Designing a minibinder against a Bacteroidota glyoxalase

Target, a glyoxalase from Bacteroidota: MSAQTEKATDSLALIRNYLLDIQKAVNTKQPQKHKVAKLDSLIRLATKQQAVFERNLSPVLKNKREVVAMESSLNFILQSMVLYKTGIKNSQSRSAHAETLYLNKNISILANKITYYCKTAK

Starting binder: MKKKMSKKDRKRAQKLLKKLIRVLRKAKKLAKKAQDGDPDAEEDLDELEIEALRLADKLWKILVQNGAVSPGVQAILFDIFSPYLSPG

In silico complex, binder last:
């Protein structure tokens, strides 16, 4: 395994961990201010590791369907967090609940895909 | 702060959506050929699926940045992508 491949795999493993922490924070009842601060920190960390992952992808891997799909799923989740934070800040319970269900499902799917990819990457 | 969706962004989003639907229809037809044993269809399908994912990324970004997304639209867009994720 090359040093570049190892760095890319390590960044994905960190992203997986940050996504699971986001999921936990979304599902934990806590004051809004604390929840938003925790989510902002985790989103920042995941975004930083996304940049590390992208820098360590070869041109061939950048265009591989599985990699494009993981990147797209990550982008959907991070952008959806903007909608979730707006919903909780505005006390819109129906909208925030719908976002919670969506985030829970999509984070679980992406976390599993990352685990599979990291175990099979050479 | 009030969000605005420019006429240019609305037109771009509509164009991306039309192109995405066209690509997804092509991908559905090609997936059927691949299931019927056409080996060239599998490679062409990967290219179409990548194109679909990249179009949807651009569309999603525009909609979210302009506040033009409901939870229902968000769920629909993600459901369009779910078949293109690798099985775990």
């Amino acid at each position: 395994m090359s040093a570049q491949t190892e760095k890319a795999t390590d960044s994905l493993a960190l992203i997986r961990n940050y996504l699971l922490d986001i999921q936990k924070a979304v599902n934990t009842k806590q004051p809004q201010k604390h929840k938003v601060a925790k989510l902002d920190s985790l989103i920042r960390l995941a975004t930083k590791q996304q940049a590390v992952f992208e820098r360590n992808l070869s041109p061939v891997l950048k265009n591989k369907r599985e990699v494009v799909a993981m990147e797209s799923s990550l982008n959907f989740i991070l952008q959806s967090m903007v909608l979730y934070k707006t919903g909780i800040k505005n006390s819109q319970s129906r909208s925030a609940h719908a976002e919670t269900l969506y985030l829970n499902k999509n984070i679980s799917i992406l976390a599993n895909k990352i685990t599979y990819y990291c175990k099979t990457a050479k | 702060m009030k969000k605005k969706m420019s006429k240019k962004d609305r037109k771009r989003a509509q164009k991306l959506l039309k192109k995405l639907i066209r690509v997804l229809r092509k991908a559905k037809k090609l997936a059927k050929k691949a299931q019927d044993g056409d080996p060239d269809a599998e490679e062409d399908l990967d290219e179409l699926e990548i194109e679909a994912l990249r179009l949807a990324d651009k569309l999603w970004k525009i909609l979210v940045q302009n506040g033009a997304v409901s939870p229902g639209v968000q769920a629909i867009l993600f459901d369009i992508f779910s078949p293109y994720l690798s099985p775990g």

All structures and binding outcomes here are computed predictions, not measurements.

1. What happens when the starting binder takes D to S at position 57 and P to F at position 71? D57 grazes target S72 and N75, while P71 has no stable contact. Result: The pair is predicted to impair binding, and the starting design remains the running best. No reliable bound structure emerges, so contacts cannot show which mutation is responsible.

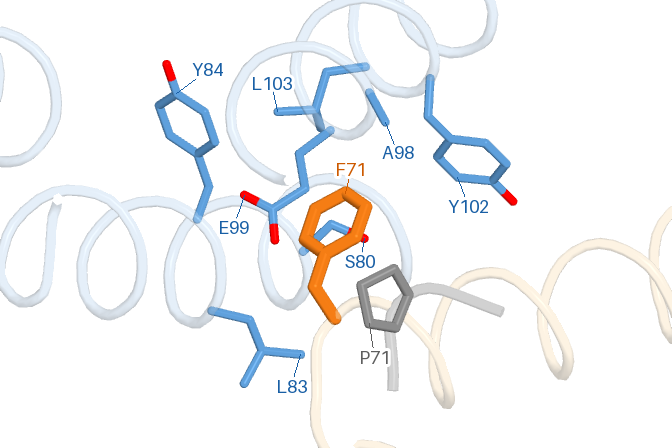
P to F at binder position 71, with the old side chain gray, the new one orange, and target residues including A98, E99 and Y102 blue. In every panel, a dashed line is a polar contact in that particular model; a bond that most other predictions lack is treated as absent in the text.

2. What does D to S at position 57 do alone, replacing the aspartate that brushes target S72 and N75? Result: The binder is predicted to bind more weakly, and D57 stays. Serine touches the same residues just as lightly, so the contacts offer little explanation; aspartate's charge or extra reach may matter.

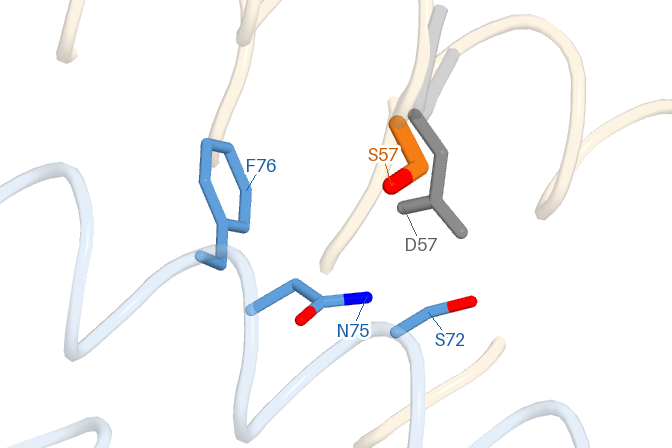
D to S at position 57, beside target S72, N75 and F76.

3. How do Q to R at position 74 and F to S at position 78 fare? Q74 hydrogen-bonds to target S80 and E99 and rests on Y102; F78 lies against target F76, Y102 and N106. Result: Predicted binding is about the same, and neither mutation is kept. R74 forms a salt bridge with target E99, and S78 a hydrogen bond with target N106. These gains may be offset elsewhere, as binder R54 loses its bond to the target's K62 backbone.

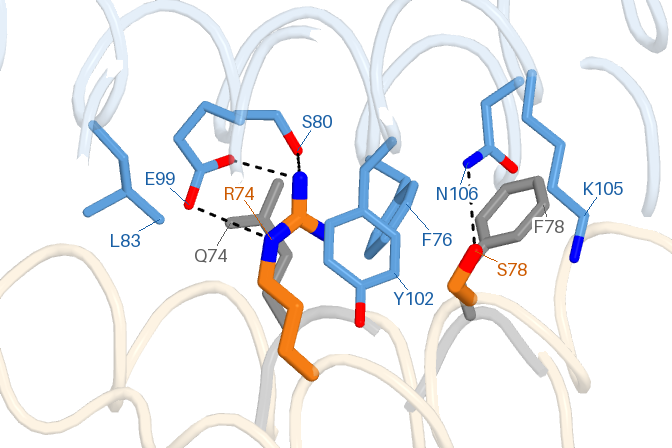
Q to R at position 74 and F to S at position 78, with target F76, E99, Y102 and N106.

4. What follows from W to Y at position 60 with G to N at position 88? W60 covers target F76, Q79 and L83; the terminal G88 has no lasting contact. Result: This round is predicted to improve binding and gives a new running best. Y60 gives up target L83, keeps F76 and Q79, and hydrogen-bonds to S80, while binder F78 gains target I109. Since N88 remains unengaged, tyrosine's combination of ring and hydroxyl is the likelier cause, though it is not tested alone.

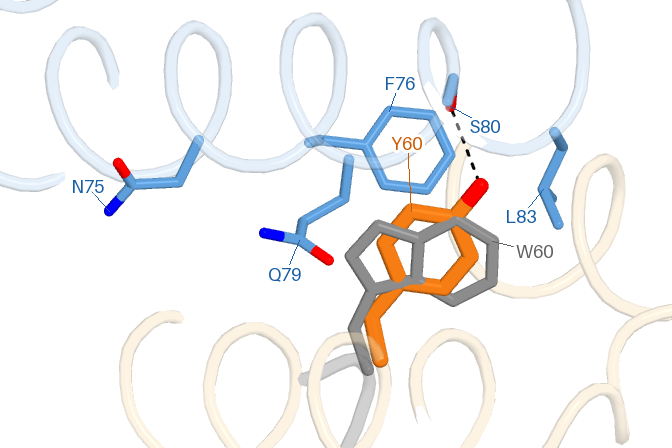
W to Y at position 60, facing target F76, Q79, S80 and L83.

5. What about Q to W at position 74 and L to E at position 85? In the running best, Q74 leans on target Y102, and L85 on target A69, S73 and I109. Result: The variant is predicted to bind far more weakly and is dropped. The binder shifts, with W74 meeting target F76 and E85 forming a salt bridge to target K113; binder F78 leaves target Y102 and K105. The salt bridge may be a poor trade for leucine's nonpolar packing, but tryptophan's bulk could also contribute.

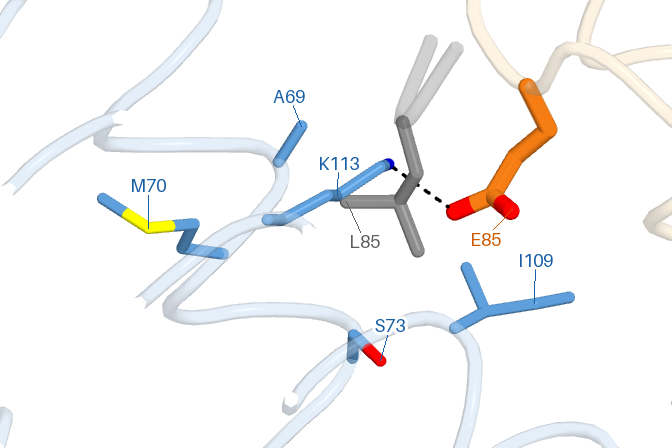
L to E at position 85, among target A69, S73, I109 and K113.

6. How does the binder respond to I to Y at position 50 and F to H at position 81? I50 sits against target R65 and V68, and F81 against target S72 and F76. Result: The mutations are predicted to impair binding severely and are discarded. The binder cannot be placed with confidence. Tyrosine may crowd its site, or the more polar histidine may pair less well with target F76.

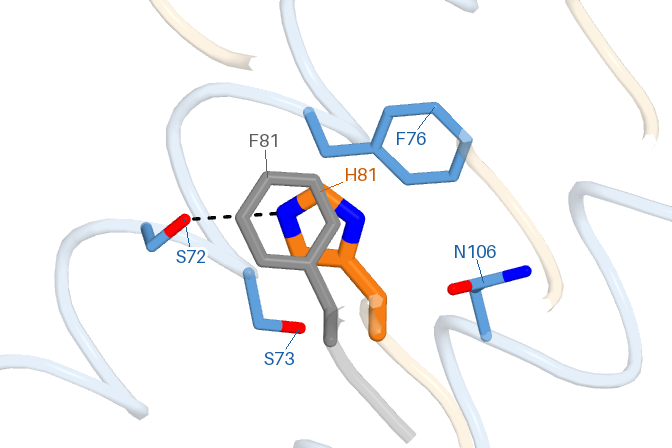
F to H at position 81, near target S72, S73 and F76.

7. What does Q to D at position 74 do, where glutamine touches target Y102? Result: It is predicted to impair binding greatly, so Q74 stays. There is no dependable complex to inspect, but a shorter, negatively charged side chain plausibly suits the neighborhood of the acidic target E99 poorly.

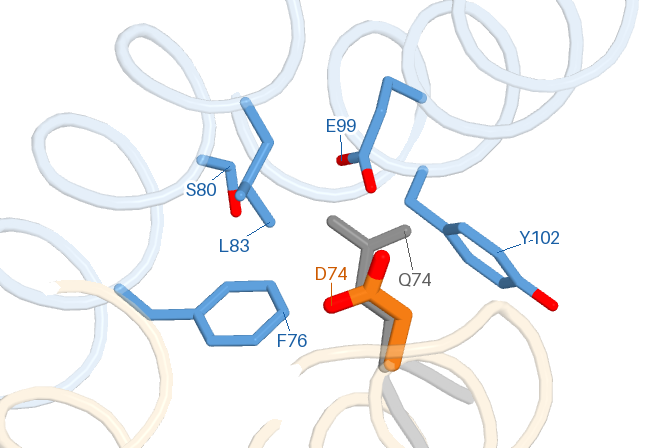
Q to D at position 74, near target S80, E99 and Y102.

8. What comes of I to F at position 76 and S to I at position 82, where neither old residue consistently meets the target? Result: The design is predicted to bind more tightly and becomes the running best. Binder F76 stays off the interface, while I82 settles against target I109, which binder F78 no longer touches. Pairing two nonpolar isoleucines is a plausible benefit, although an indirect effect from position 76 cannot be excluded.

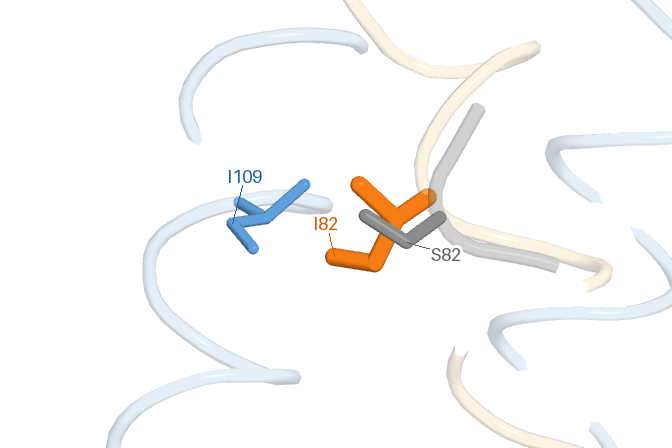
S to I at position 82, beside target I109.

9. What if Q to W at position 74 accompanies P to E at position 87? Q74 now hydrogen-bonds to target E99 and touches Y102; P87 rests on target Y116. Result: This binder is predicted to bind much more weakly and is set aside. No trustworthy arrangement is found. Both variants carrying W74 fare badly, suggesting the large ring fits poorly, but each includes a second mutation.

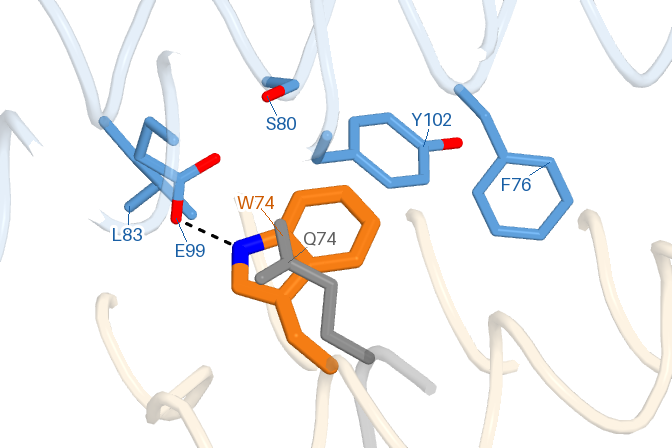
Q to W at position 74, with target F76, E99 and Y102.

10. How do I to E at position 50 and F to L at position 81 compare with the running best? I50 contacts target R65 and V68, and F81 contacts target S72 and F76. Result: Together they are predicted to impair binding sharply, and neither is kept. The bound geometry is uncertain. A charge beside the nonpolar target V68, or the loss of an aromatic partner for target F76, could be responsible.

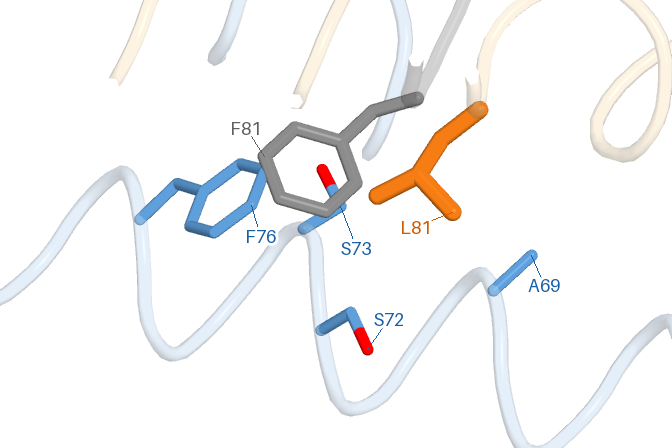
F to L at position 81, with target A69, S72, S73 and F76.

11. What is the effect of S to Q at position 86, a loop residue that only skims target K113? Result: The mutation is predicted to improve binding and joins the running best. Glutamine also makes only glancing contact with target K113, so the contacts do not explain the gain.

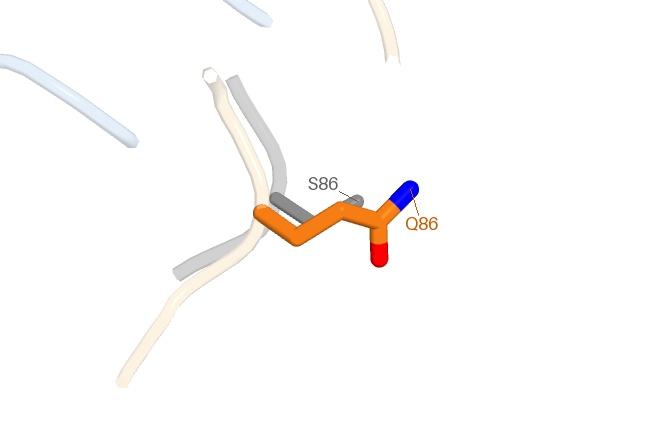
S to Q at position 86, with no target residue near enough to draw.

12. What happens with R to V at position 54, Y to L at position 60, V to I at position 64 and F to Y at position 81? R54 hydrogen-bonds to target N63 and touches V68; Y60 hydrogen-bonds to target S80 and touches F76 and Q79. V64 meets target Q79, V82 and L83, and F81 meets target S73 and F76. Result: The combination is predicted to bind far more weakly and is rejected. It yields no credible complex. Valine and leucine cannot make the old side-chain hydrogen bonds, a possible cause, but no single mutation can be blamed.

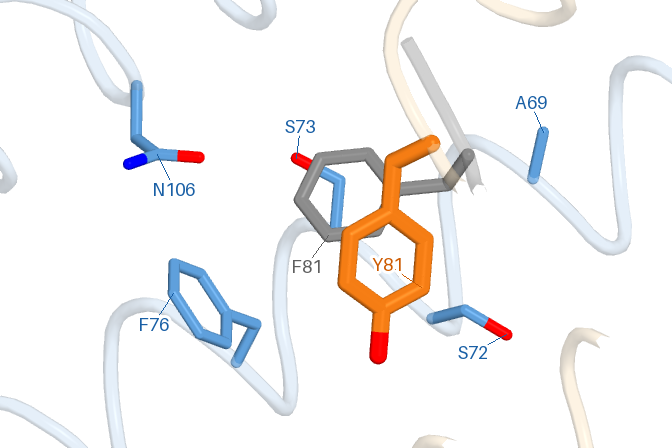
F to Y at position 81, near target S72, S73, F76 and N106.

13. Does D to E at position 46 alter anything, given that D46 forms a salt bridge with target R65? Result: The design is predicted to bind about equally well, and the running best stands. The longer glutamate lies against target R65 without the salt bridge. Binder F81 and I82 lose target S73 and I109, respectively, apparently at little net cost.

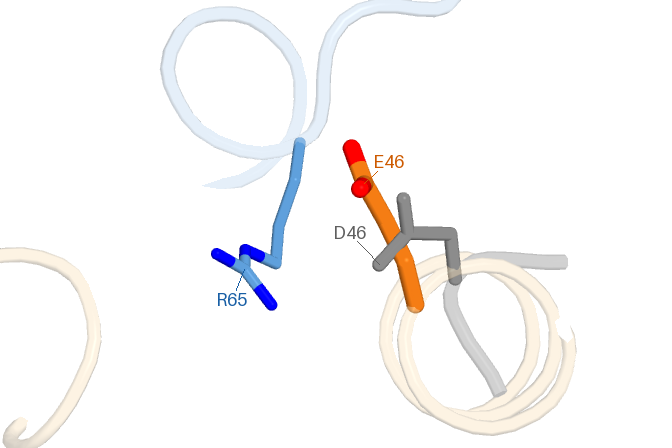
D to E at position 46, beside target R65.

14. What about I to V at position 50, where isoleucine nestles against target R65 and V68? Result: Valine is predicted to impair binding and is not adopted in this round. It keeps both partners, while binder K61 gains target N75 and binder F81 loses target S73. With one carbon fewer, valine may fill the site less fully in this version of the binder.

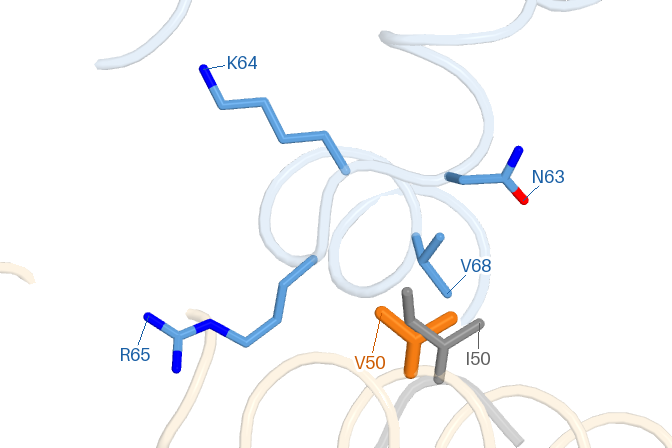
I to V at position 50, with target R65 and V68.

15. How does L to Q at position 53 fare, replacing a leucine that lies on target V68 and A69? Result: The binder is predicted to bind much more weakly, so L53 remains. Glutamine reaches the same residues, but its polar amide is probably a poor match for their hydrocarbon side chains. Other contacts also lapse, including the hydrogen bond from binder Q74 to target E99.

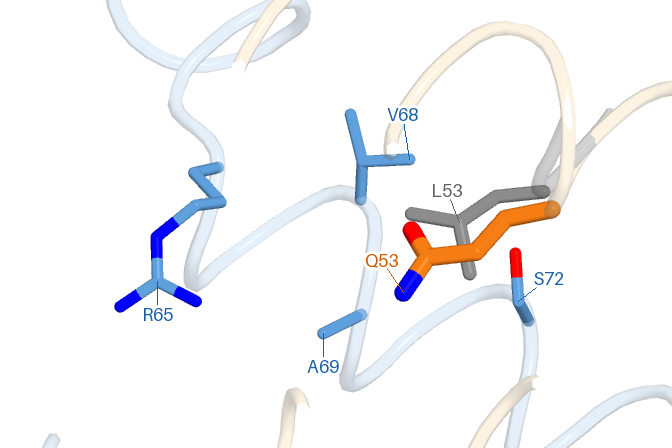
L to Q at position 53, facing target V68, A69 and S72.

16. What follows from A to V at position 27, D to E at position 46, I to V at position 50 and F to S at position 78? A27 has no regular target partner, D46 pairs with target R65, and I50 touches target R65 and V68. F78 spans target F76, Y102, K105 and N106. Result: The set is predicted to improve binding and becomes the running best. V27 stays unengaged, V50 retains its partners, and E46 hydrogen-bonds to the target's R65 backbone. S78 touches target F76 and hydrogen-bonds to N106, while binder P71, L77 and I82 gain target A98, F76 and K105, respectively. The small serine may let its helix settle differently. Three of these mutations brought no gain earlier, so their effects may depend on context, or V27 may help indirectly.

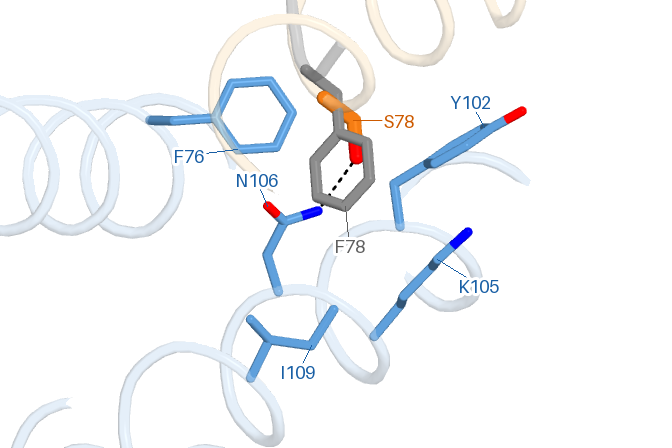
F to S at position 78, among target F76, Y102, K105 and N106.

17. What do E to M at position 49, Y to H at position 60, I to A at position 82 and P to L at position 87 do together? E49 forms a salt bridge with target R65, and Y60 hydrogen-bonds to target S80 while touching F76 and Q79. I82 meets target K105 and I109; P87 now has no firm contact. Result: They are predicted to impair binding and are dropped. M49 and H60 keep their packing but lose those polar links, and A82 scarcely reaches the target. These losses may outweigh gains that include hydrogen bonds from the L87 backbone to target R65 and K113.

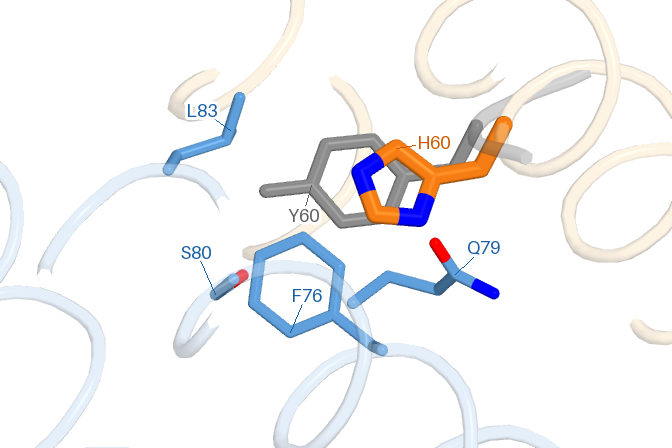
Y to H at position 60, with target F76, Q79 and S80.

18. What does L to D at position 85 do, where leucine sits among target A69, M70, S73, I109 and K113? Result: It is predicted to impair binding severely, and L85 stays. Aspartate holds no stable contact, even with the positively charged target K113. Together with round 5, this suggests that the largely nonpolar patch needs hydrophobic filling more than an opposite charge.

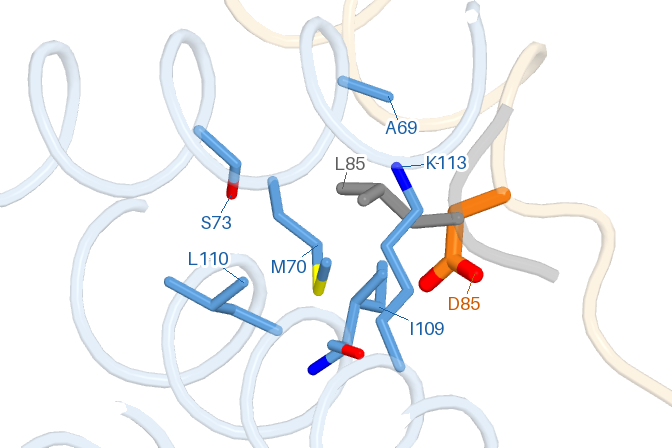
L to D at position 85, among target A69, M70, I109 and K113.

19. How do K to V at position 61 and Q to Y at position 74 fare? K61 touches target Q79, and Q74 touches target Y102. Result: The variant is predicted to bind more weakly, leaving the running best unchanged. V61 loses touch with the target, whereas Y74 contacts target F76, E99 and Y102 and hydrogen-bonds to E99. The lost lysine contact or an awkward fit for the ring may outweigh these additions.

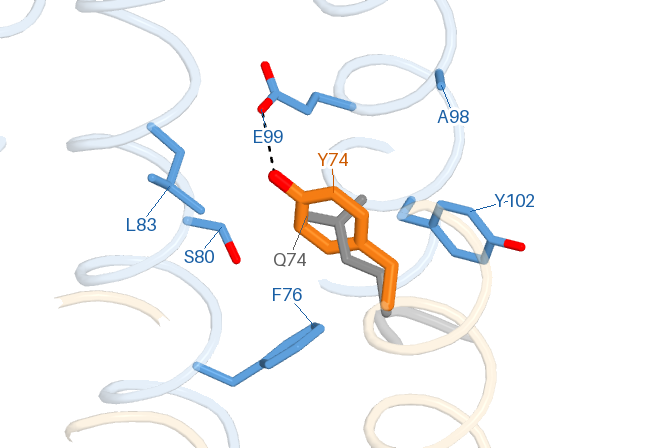
Q to Y at position 74, beside target F76, E99 and Y102.

The overall best design comes from round 16: MKKKMSKKDRKRAQKLLKKLIRVLRKVKKLAKKAQDGDPDAEEDLEELEVEALRLADKLYKILVQNGAVSPGVQAFLSDIFIPYLQPN

It is predicted to bind far more tightly than the starting binder, with a confidently modeled interface. Its new residues are V27, E46, V50, Y60, F76, S78, I82, Q86 and N88.

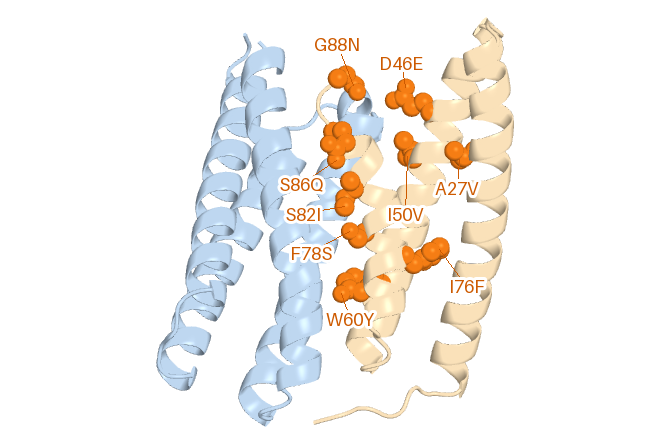
The final complex, with the target pale blue, the binder pale orange, and side chains that differ from the start as orange spheres.

The predictions favor two binder helices that cover the target's nonpolar patches, with polar links alongside. On the binder's second helix, that means acidic residues at 46 and 49 by target R65, a branched nonpolar residue at 50, and leucine at 53 over target V68 and A69. Aspartate is preferred to serine at 57, and tyrosine at 60 offers both a ring for target F76 and a hydroxyl for target S80. Binder R54 and V64 add hydrogen bonds and packing, respectively, though neither is tested alone.

On the third helix, the predictions favor glutamine at 74, phenylalanine at 81 against target F76, isoleucine at 82 against target I109, and especially leucine at 85. Position 78 can accommodate a small hydrogen-bonding residue facing target N106. The clearest things to avoid are a polar amide at 53 and aspartate at 74 or 85. Large rings at 74, tyrosine or glutamate at 50, and replacements for binder F81 also look unfavorable, although that evidence comes only from combined mutations.